Substitutions in a nanobody against BssR

The target is the biofilm formation regulator BssR from Enterobacteriaceae.

Target sequence: MHELRDEALLLQRLGEMHRTLFSTLQICRACGQLSMAESERLRDALFALSAQFRLPGEGVPEQEIVLCQNAAQALSHAALCLMSGPHDCPQWCSVDARKLAACVDELGNVHNALEQASTVTPLD

Starting nanobody (numbered sequentially, not by an antibody scheme): QVQLQESGGGLVQPGGSLRLSCAASGDTFSISNMGWYRQSPGKQRELVATIAHGDLTLHVYSVKGRFTISRENAKNAWYLQMNSLKPEDTGVYYCHALLRSMRESWGQGTQVTVSS

Predicted complex (target, then binder):
């Protein structure tokens, strides 16, 4: 039996991840470095969520399928951004703040798009 | 609206410890990410640590290993445990919440002074 998505939970997780990357960007702008361990946990969480958006969605409209693929891609781009740049110290990694800012924007855009598509049939 | 109240600041000797607490009230359901900022004299307010869903934490490298952010969701509270304090840690520490709307909420600040 294939794992099926909980669409509302995935949208919630996407928003949380967008906000988390926004906070991460503030750290990168302040000091340009992340703890290797913290960056690895965040990268792993980004890839895991990306994989969930690629799972089959039962009854998901065609437009939302494309948006989910875009979200999965945006999450993977952000995860790869956190793997960028060698570092002098194995405990710290260097993150390109400009690339991360673009990833934050991309995640915000896909989150907004999915949120709008979801509210076309709202639960009042 | 979300209201944030800090506590736990004070005067401490170098090498000492303090634990800052933040209590949130009001529309606490809207809080997504929790954090701590600090402002040293003559400098801009800077992020110190943040905690997100799944207990994903981030600390600036200057405090990593000495400071630890944590939270108690049942109490709508989060904490900053500060160990091995140094004079350069002196400043005003602000409780911070990033809301689901992307708006930010701030506490009033609590003074931390690390001095002989």
């Amino acid at each position: 039996m294939h794992e099926l998505r909980d669409e509302a939970l995935l949208l919630q997780r996407l928003g949380e991840m967008h906000r988390t990357l926004f906070s991460t960007l503030q750290i990168c702008r302040a000091c340009g470095q992340l703890s290797m361990a913290e960056s690895e946990r965040l990268r792993d969480a980004l890839f895991a969520l990306s994989a969930q958006f690629r799972l089959p969605g039962e009854g998901v409209p065609e437009q939302e399928i494309v948006l989910c693929q875009n979200a999965a891609q945006a999450l993977s781009h952000a995860a790869l951004c956190l793997m960028s740049g060698p570092h002098d110290c194995p405990q710290w990694c260097s993150v390109d703040a400009r690339k991360l800012a673009a990833c934050v924007d991309e995640l915000g855009n896909v989150h907004n798009a999915l949120e709008q598509a979801s509210t076309v049939t709202p639960l009042d | 609206q979300v209201q944030l109240q800090e506590s736990g600041g004070g005067l401490v000797q170098p090498g000492g410890s303090l634990r800052l607490s933040c209590a949130a009230s009001g529309d606490t359901f809207s809080i997504s990410n929790m954090g701590w900022y600090r402002q040293s004299p003559g400098k801009q307010r800077e992020l110190v640590a943040t905690i997100a869903h799944g207990d994903l934490t981030l600390h600036v490298y200057s405090v990593k290993g000495r400071f630890t952010i944590s939270r108690e969701n049942a109490k709508n509270a989060w904490y900053l445990q500060m160990n091995s304090l140094k004079p350069e840690d002196t400043g005003v520490y602000y409780c911070h919440a990033l809301l689901r709307s992307m708006r930010e909420s701030w506490g009033q600040g609590t003074q931390v002074t690390v001095s002989s």

All structures and outcomes here come from computational prediction, and nothing has been measured in a lab.

Design 1 combines p.Thr50Leu and p.His53Pro in the binder's CDR2 and is predicted to be advantageous. Both positions keep their partners, with Leu50 against target Ser23 and Pro53 against target Glu16. Nearby, binder Asn33 trades its hydrogen bond to target Thr20 for bonds to Ser23 and the Arg19 backbone, and binder Leu58 gains contact with target Glu38. Proline may stiffen the loop in a useful shape, but its effect cannot be separated from the leucine's. This design becomes the parent, the running best on which new substitutions are made.

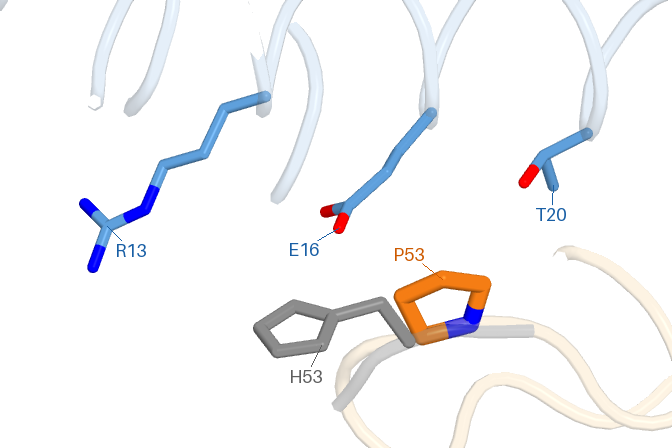
The p.His53Pro site with target Arg13, Glu16 and Thr20, showing the old side chain in gray, the new one in orange and target residues in blue. Only one of the repeated predictions is pictured each time, with dashes for its possible hydrogen bonds; the text goes by what most predictions agree on, which may be fewer bonds.

Design 2 makes p.Leu99Thr in CDR3, which is predicted to be damaging. Either residue only grazes target Arg19, but binder Asn33 loses its hydrogen bonds to target Ser23 and the Arg19 backbone. The effect may be indirect, with a larger nonpolar side chain supporting the loop better than a short polar one. Leu99 stays.

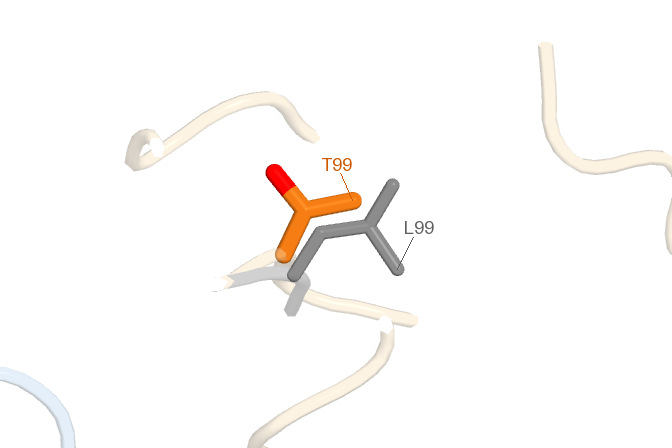
The p.Leu99Thr site, with no target residue close enough to draw.

In design 3, the CDR2 substitution p.Leu56Phe is predicted to be advantageous. The leucine lies against target Arg41 and Leu42, and the phenylalanine keeps both while also reaching Ala45. The larger, flat ring probably covers this patch more fully, including the nonpolar stem of the arginine. That apparently outweighs the lost hydrogen bonds from binder Thr57 to target Glu38 and from the binder's Arg100 backbone to target Arg19. Phe56 joins Leu50 and Pro53 in the parent.

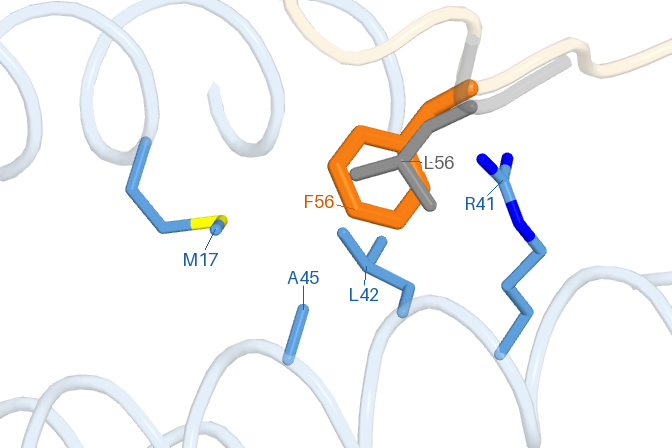
The p.Leu56Phe site with target Met17, Arg41, Leu42 and Ala45.

Design 4 pairs p.Ala52Val with p.Gly54Leu, and the result is predicted to be damaging. In CDR2, Val52 meets target Thr20 as the alanine does, while Leu54 touches target Met17 but lacks the glycine's backbone hydrogen bond to Arg41. Binder Phe56 also loses target Ala45, and binder Arg100 stops resting on target Arg19 while their positive charges lie close. The added bulk may shift the loop, though either substitution could be responsible. The parent is unchanged.

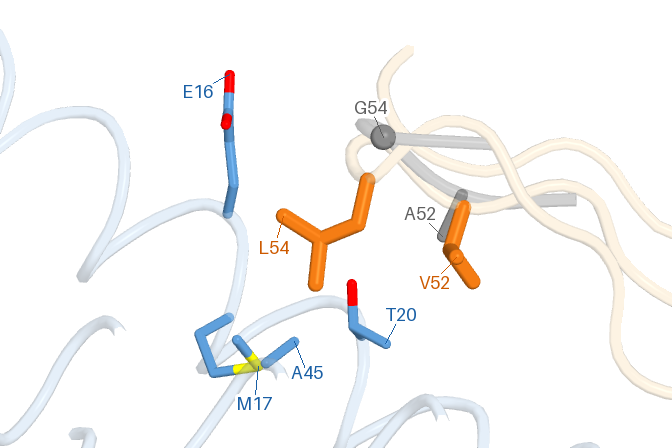
The p.Gly54Leu and p.Ala52Val sites with target Glu16, Met17, Thr20 and Ala45.

Design 5, with p.Thr57Asn and p.Leu99Asp, is predicted to be damaging. Both sites are peripheral: Thr57 brushes target Glu38 and Arg41, Asn57 brushes only Glu38, and position 99 stays at the edge of target Arg19. Binder Pro53 gains contacts, but binder His59 loses its hydrogen bonds to target Glu38. The result fits a dislike of short polar residues at 99 without isolating that cause, and neither substitution is kept.

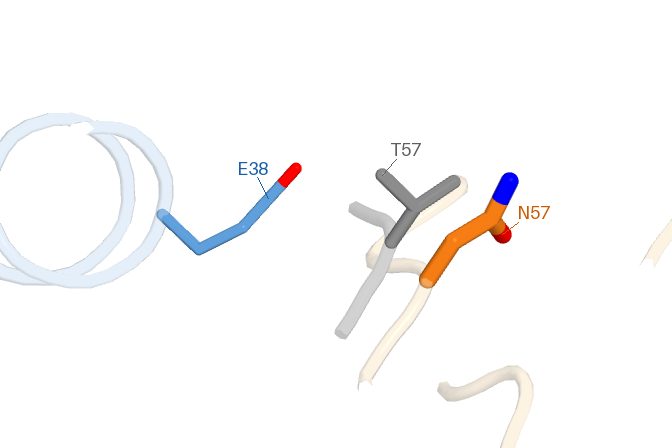
The p.Thr57Asn site with target Glu38.

Design 6 introduces p.Asn33Thr in CDR1 and p.Leu50Ser in CDR2, a combination predicted to be severely damaging. In the parent, Asn33 hydrogen bonds to target Ser23 and the Arg19 backbone, and Leu50 also rests on Ser23. The variant cannot be placed reliably on the target, so its contacts are unknown. Threonine may be too short to reproduce the asparagine's bonds, and serine removes nonpolar surface beside them. Both are discarded.

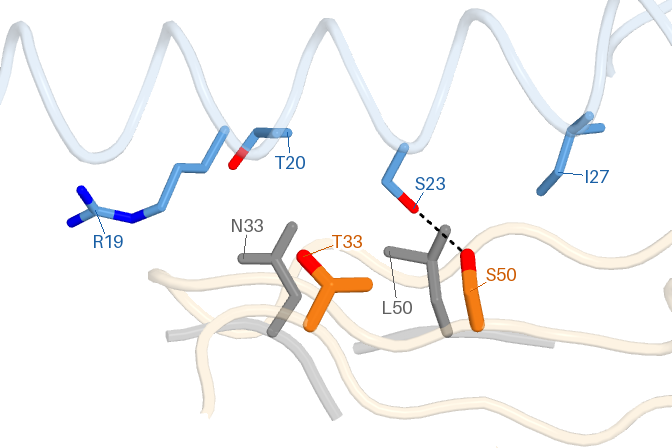
The p.Asn33Thr and p.Leu50Ser sites with target Arg19, Thr20, Ser23 and Ile27.

For design 7, p.Gly54Glu and p.Thr57Tyr together are predicted to be strongly damaging. Position 54 gives up its backbone hydrogen bond to target Arg41 and puts a carboxylate near target Glu16, where repulsion is likely. Tyr57 lies on target Met17, whereas the threonine skims Glu38 and Arg41, which suggests that the binder has shifted. Charge and bulk could both contribute, and the parent stands.

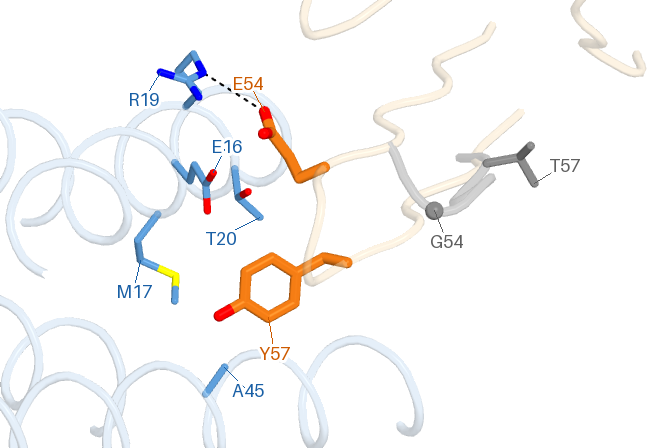
The p.Thr57Tyr and p.Gly54Glu sites, with the old binder laid onto the new pose, beside target Glu16, Met17, Arg19, Thr20 and Ala45.

Design 8 carries p.Pro53Ser and p.Asp55Gly and is predicted to be severely damaging. The parent's Pro53 contacts target Glu16, and its Asp55 backbone hydrogen bonds to target Arg41. No trustworthy arrangement of the complex emerges for the variant. Removing a proline and adding a glycine both free the backbone, so CDR2 may become too loose to hold its shape. Neither goes forward.

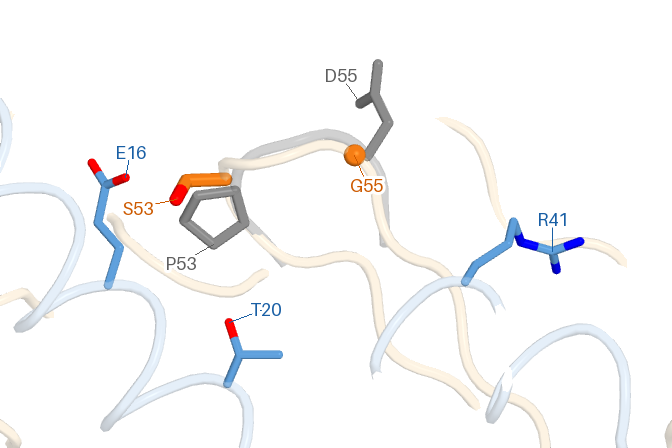
The p.Pro53Ser and p.Asp55Gly sites with target Glu16, Thr20 and Arg41.

Design 9 joins p.Ala52Thr to p.Arg100Ile, and the pair is predicted to be strongly damaging. Position 52 still touches target Thr20, and position 100 in CDR3 still touches target Arg19, so the contacts do not explain the drop. As in design 4, a branched residue at 52 accompanies a loss, but neither case tests it alone. Ala52 and Arg100 remain.

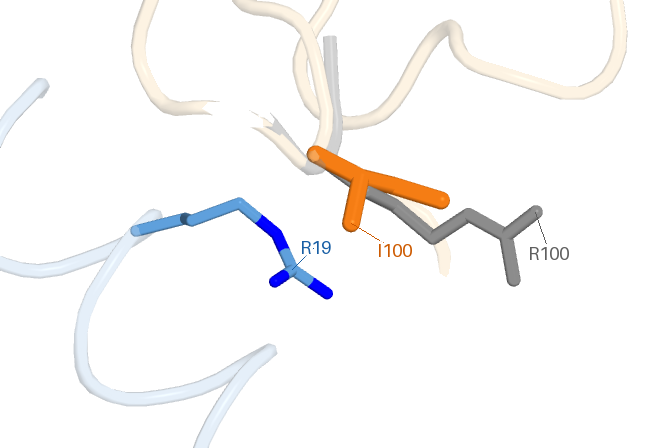
The p.Arg100Ile site with target Arg19.

In design 10, p.Leu50Thr with p.Gly54Leu is predicted to be advantageous. The restored Thr50 has only faint contact with target Ser23. Leu54 lies across target Glu16 and Met17 and, unlike in design 4, keeps the backbone hydrogen bond to Arg41. Binder Phe56 trades target Ala45 for Thr20, and binder Leu58 adds target Ser23, although binder His59 loses its bonds to target Glu38.

Leucine plausibly suits the methionine and the nonpolar stem of the glutamate. Its different fate here suggests that context matters, since it now sits with Ala52 and Thr50 rather than Val52 and Leu50. The new parent has Thr50, Pro53, Leu54 and Phe56.

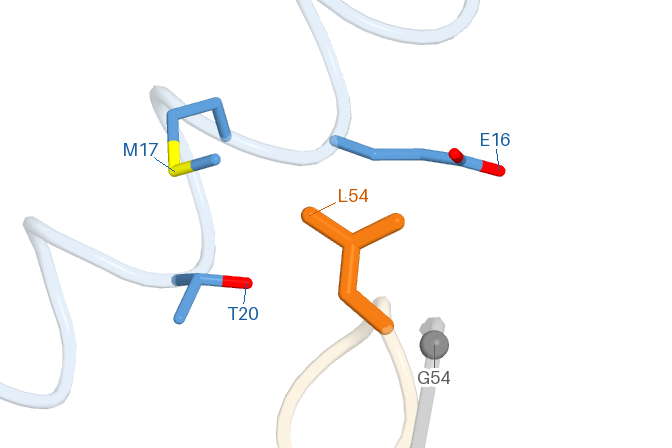
The p.Gly54Leu site with target Glu16, Met17 and Thr20.

Design 11 makes p.Asp55Ser and p.Leu99Met, which are predicted to be tolerated, with essentially no change. Ser55 keeps the hydrogen bond to target Arg41, understandably, because it comes from the binder's backbone. Met99 skims target Arg19 as leucine does and preserves a sizeable nonpolar side chain. With no clear gain, the parent is retained.

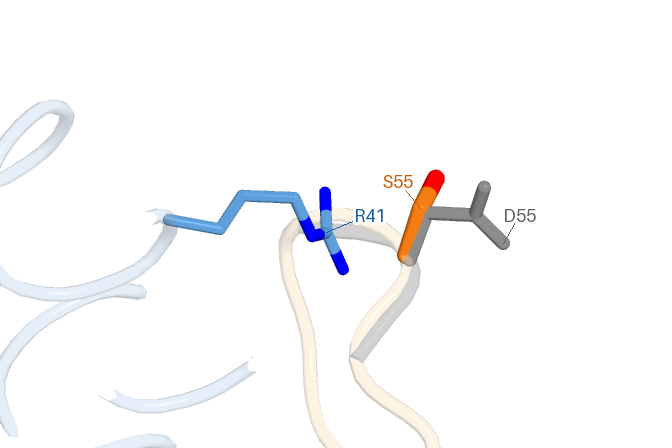
The p.Asp55Ser site with target Arg41.

Design 12, combining p.Thr57Val and p.Leu58Ile in CDR2, is predicted to be damaging. Position 57 stays at the fringe of target Glu38. Leu58 spans target Ser23, Thr24, Ile27 and Glu38, whereas Ile58 keeps only Ile27 of these and adds Leu34. Branching closer to the backbone probably fits this surface less well, although the valine may share the blame. Neither is adopted.

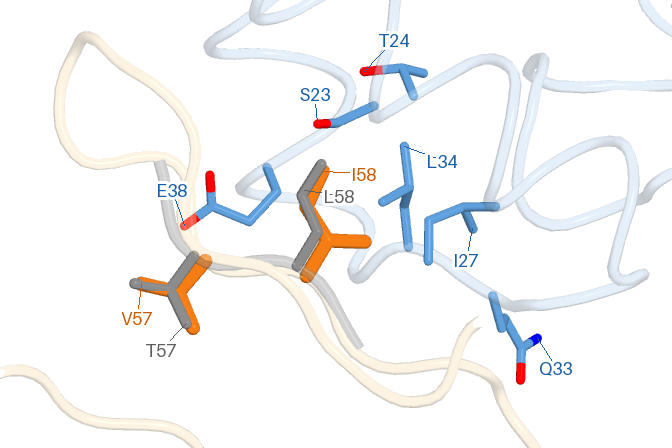
The p.Leu58Ile and p.Thr57Val sites with target Ser23, Thr24, Ile27, Gln33, Leu34 and Glu38.

Design 13 tests p.Phe56Trp with p.Leu98Tyr and is predicted to be strongly damaging. Trp56 has the same target partners as phenylalanine: Thr20, Arg41 and Leu42. In CDR3, Tyr98 keeps target Phe22 but loses Arg19. Binder Asn33 and Arg100 also stop resting against that arginine, and binder Leu54 loses its backbone bond to target Arg41. One or both larger rings may push their neighbours out of place. The parent stays.

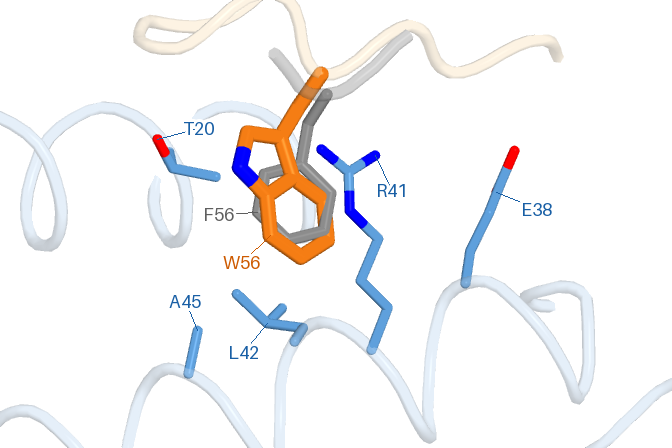
The p.Phe56Trp site with target Thr20, Glu38, Arg41, Leu42 and Ala45.

With p.Phe56Leu and p.Leu98Asn, design 14 is predicted to be severely damaging. Its placement on the target is too uncertain for contacts to be read. It removes the ring that covers target Thr20, Arg41 and Leu42, and puts a polar amide where leucine meets target Arg19 and Phe22. Earlier designs with Leu56 do form a modelled complex, so suspicion falls on Asn98 or the combination. Both are dropped.

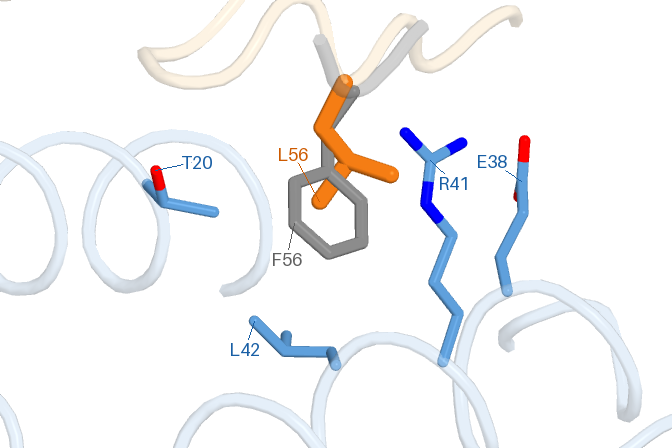
The p.Phe56Leu site with target Thr20, Glu38, Arg41 and Leu42.

In design 15, p.Phe29Ser in CDR1 is predicted to be tolerated, leaving the design about level with the parent. Neither side chain has a persistent contact with the target, which probably explains why such a large chemical change matters so little. The parent keeps Phe29.

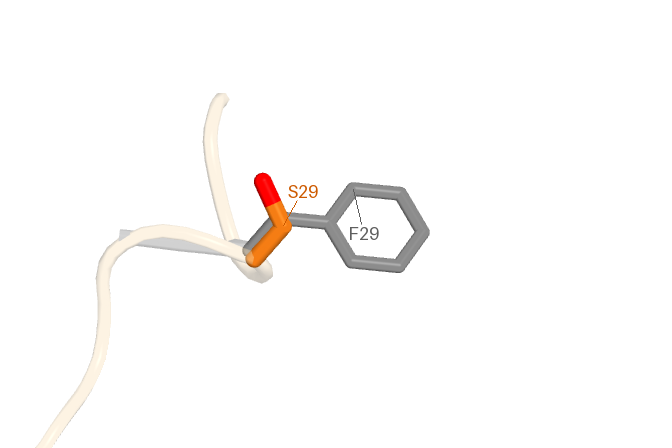
The p.Phe29Ser site, with no target residue close enough to draw.

Design 16 brings together p.Thr50Ser and p.Leu54Phe, and the outcome is predicted to be strongly damaging. Position 50 still only brushes target Ser23. Phe54 keeps target Glu16 but loses both Met17 and the backbone bond to Arg41. Binder Asn33 swaps its bonds to target Ser23 and the Arg19 backbone for one to Thr20, and binder Leu58 loses target Ile27. Binder His59 regains its bonds to target Glu38 without rescuing the design. A rigid ring may not fit where leucine does, though Ser50 is not ruled out. The parent is unchanged.

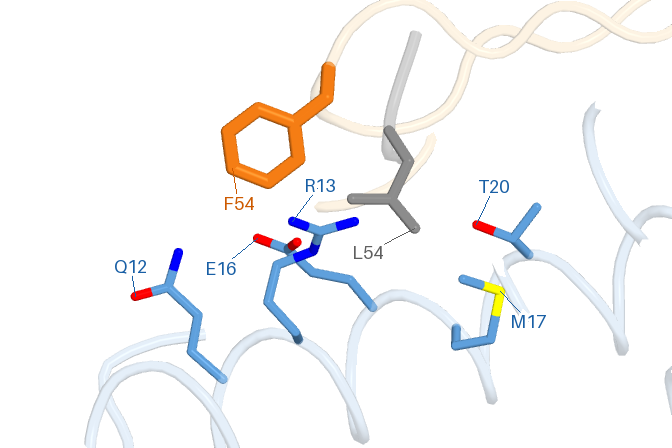
The p.Leu54Phe site with target Gln12, Arg13, Glu16, Met17 and Thr20.

Design 17 contains only p.Leu98Ile, which is predicted to be damaging. Leucine touches both Arg19 and Phe22 of the target, while isoleucine reaches only Phe22. Since the two are equal in size and similarly hydrophobic, shape is the likely cause. Tyr98 in design 13 loses the same arginine contact. Leu98 is retained.

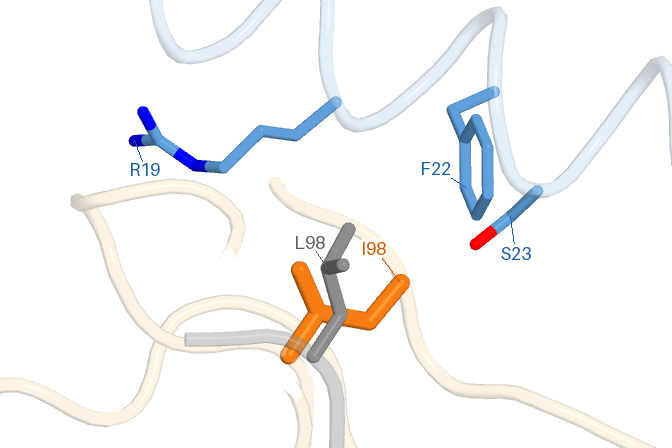
The p.Leu98Ile site with target Arg19, Phe22 and Ser23.

In design 18, p.Pro53Asp is predicted to be strongly damaging. In this parent, the proline nestles against target Glu16, Arg19 and Thr20, and its backbone hydrogen bonds to Thr20. Aspartate forms a salt bridge with Arg19, but loses the Thr20 interactions and brings its negative charge close to Glu16. Binder Leu58 also loses target Ser23. The salt bridge apparently cannot repay the repulsion, the poorer fit and perhaps a more flexible loop. Pro53 stays.

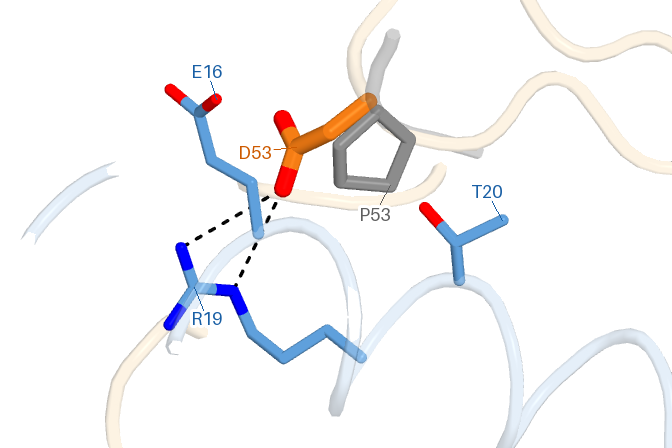
The p.Pro53Asp site with target Glu16, Arg19 and Thr20.

Design 19 pairs p.Asn33Asp with p.Leu58Asp and is predicted to be severely damaging. No dependable complex is obtained, so any explanation rests on the parent. Aspartate at 33 lacks the amide hydrogen that asparagine can donate to the target's Arg19 backbone. At 58, it would put a charge against target Ile27 and beside the similarly charged Glu38. Either could be costly, and neither is kept.

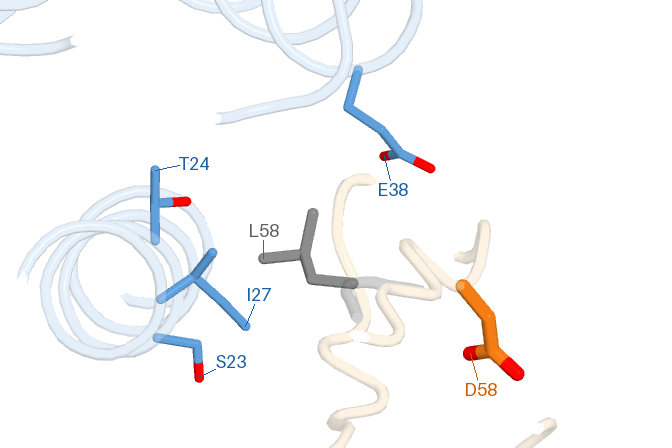
The p.Leu58Asp site, with the variant laid onto the earlier design's pose, beside target Ser23, Thr24, Ile27 and Glu38.

The best design overall is design 10, which differs from the start by p.His53Pro, p.Gly54Leu and p.Leu56Phe. It is predicted to be far better than the starting nanobody, and its interface is modelled with confidence.

Final sequence: QVQLQESGGGLVQPGGSLRLSCAASGDTFSISNMGWYRQSPGKQRELVATIAPLDFTLHVYSVKGRFTISRENAKNAWYLQMNSLKPEDTGVYYCHALLRSMRESWGQGTQVTVSS

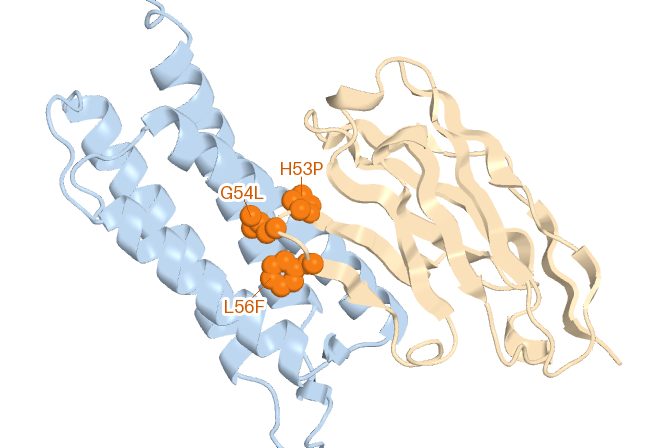
The whole final complex, with the target in pale blue, the binder in pale orange and the side chains that differ from the start as orange spheres.

Against this mostly helical face of BssR, the predictions favor a CDR2 with closely fitting nonpolar side chains. That means Pro53 against target Glu16, Arg19 and Thr20, Leu54 over target Glu16 and Met17, Phe56 on target Thr20, Arg41 and Leu42, and Leu58 across target Ser23, Thr24, Ile27 and Glu38. Of the retained substitutions, only Phe56 is isolated as a gain, and Leu54 helps form a better design only alongside Thr50 and a small Ala52. The favored design also keeps backbone hydrogen bonds from binder positions 54 and 55 to target Arg41.

Outside CDR2, the predictions favor an amide at binder position 33 for target Ser23 and the Arg19 backbone, and leucine at 98 to bridge target Arg19 and Phe22. Binder Ser32, Arg100 and Met102 also surround that arginine. The binder's framework residues Leu47, Val60, Tyr61 and Lys64 extend the interface toward target Ile27, Cys31 and Trp92, though none is varied here. There appears to be some freedom at binder positions 29 and 55, and at 99 if it stays large and nonpolar.

The predictions disfavor acidic residues near target Glu16, isoleucine in place of the interface leucines, larger rings at binder positions 54, 56 and 98, polar residues at 58 and 98, and a more flexible CDR2. Much of that comes from paired substitutions, so the firmest warnings are those tested alone: Asp53, Ile98 and Thr99.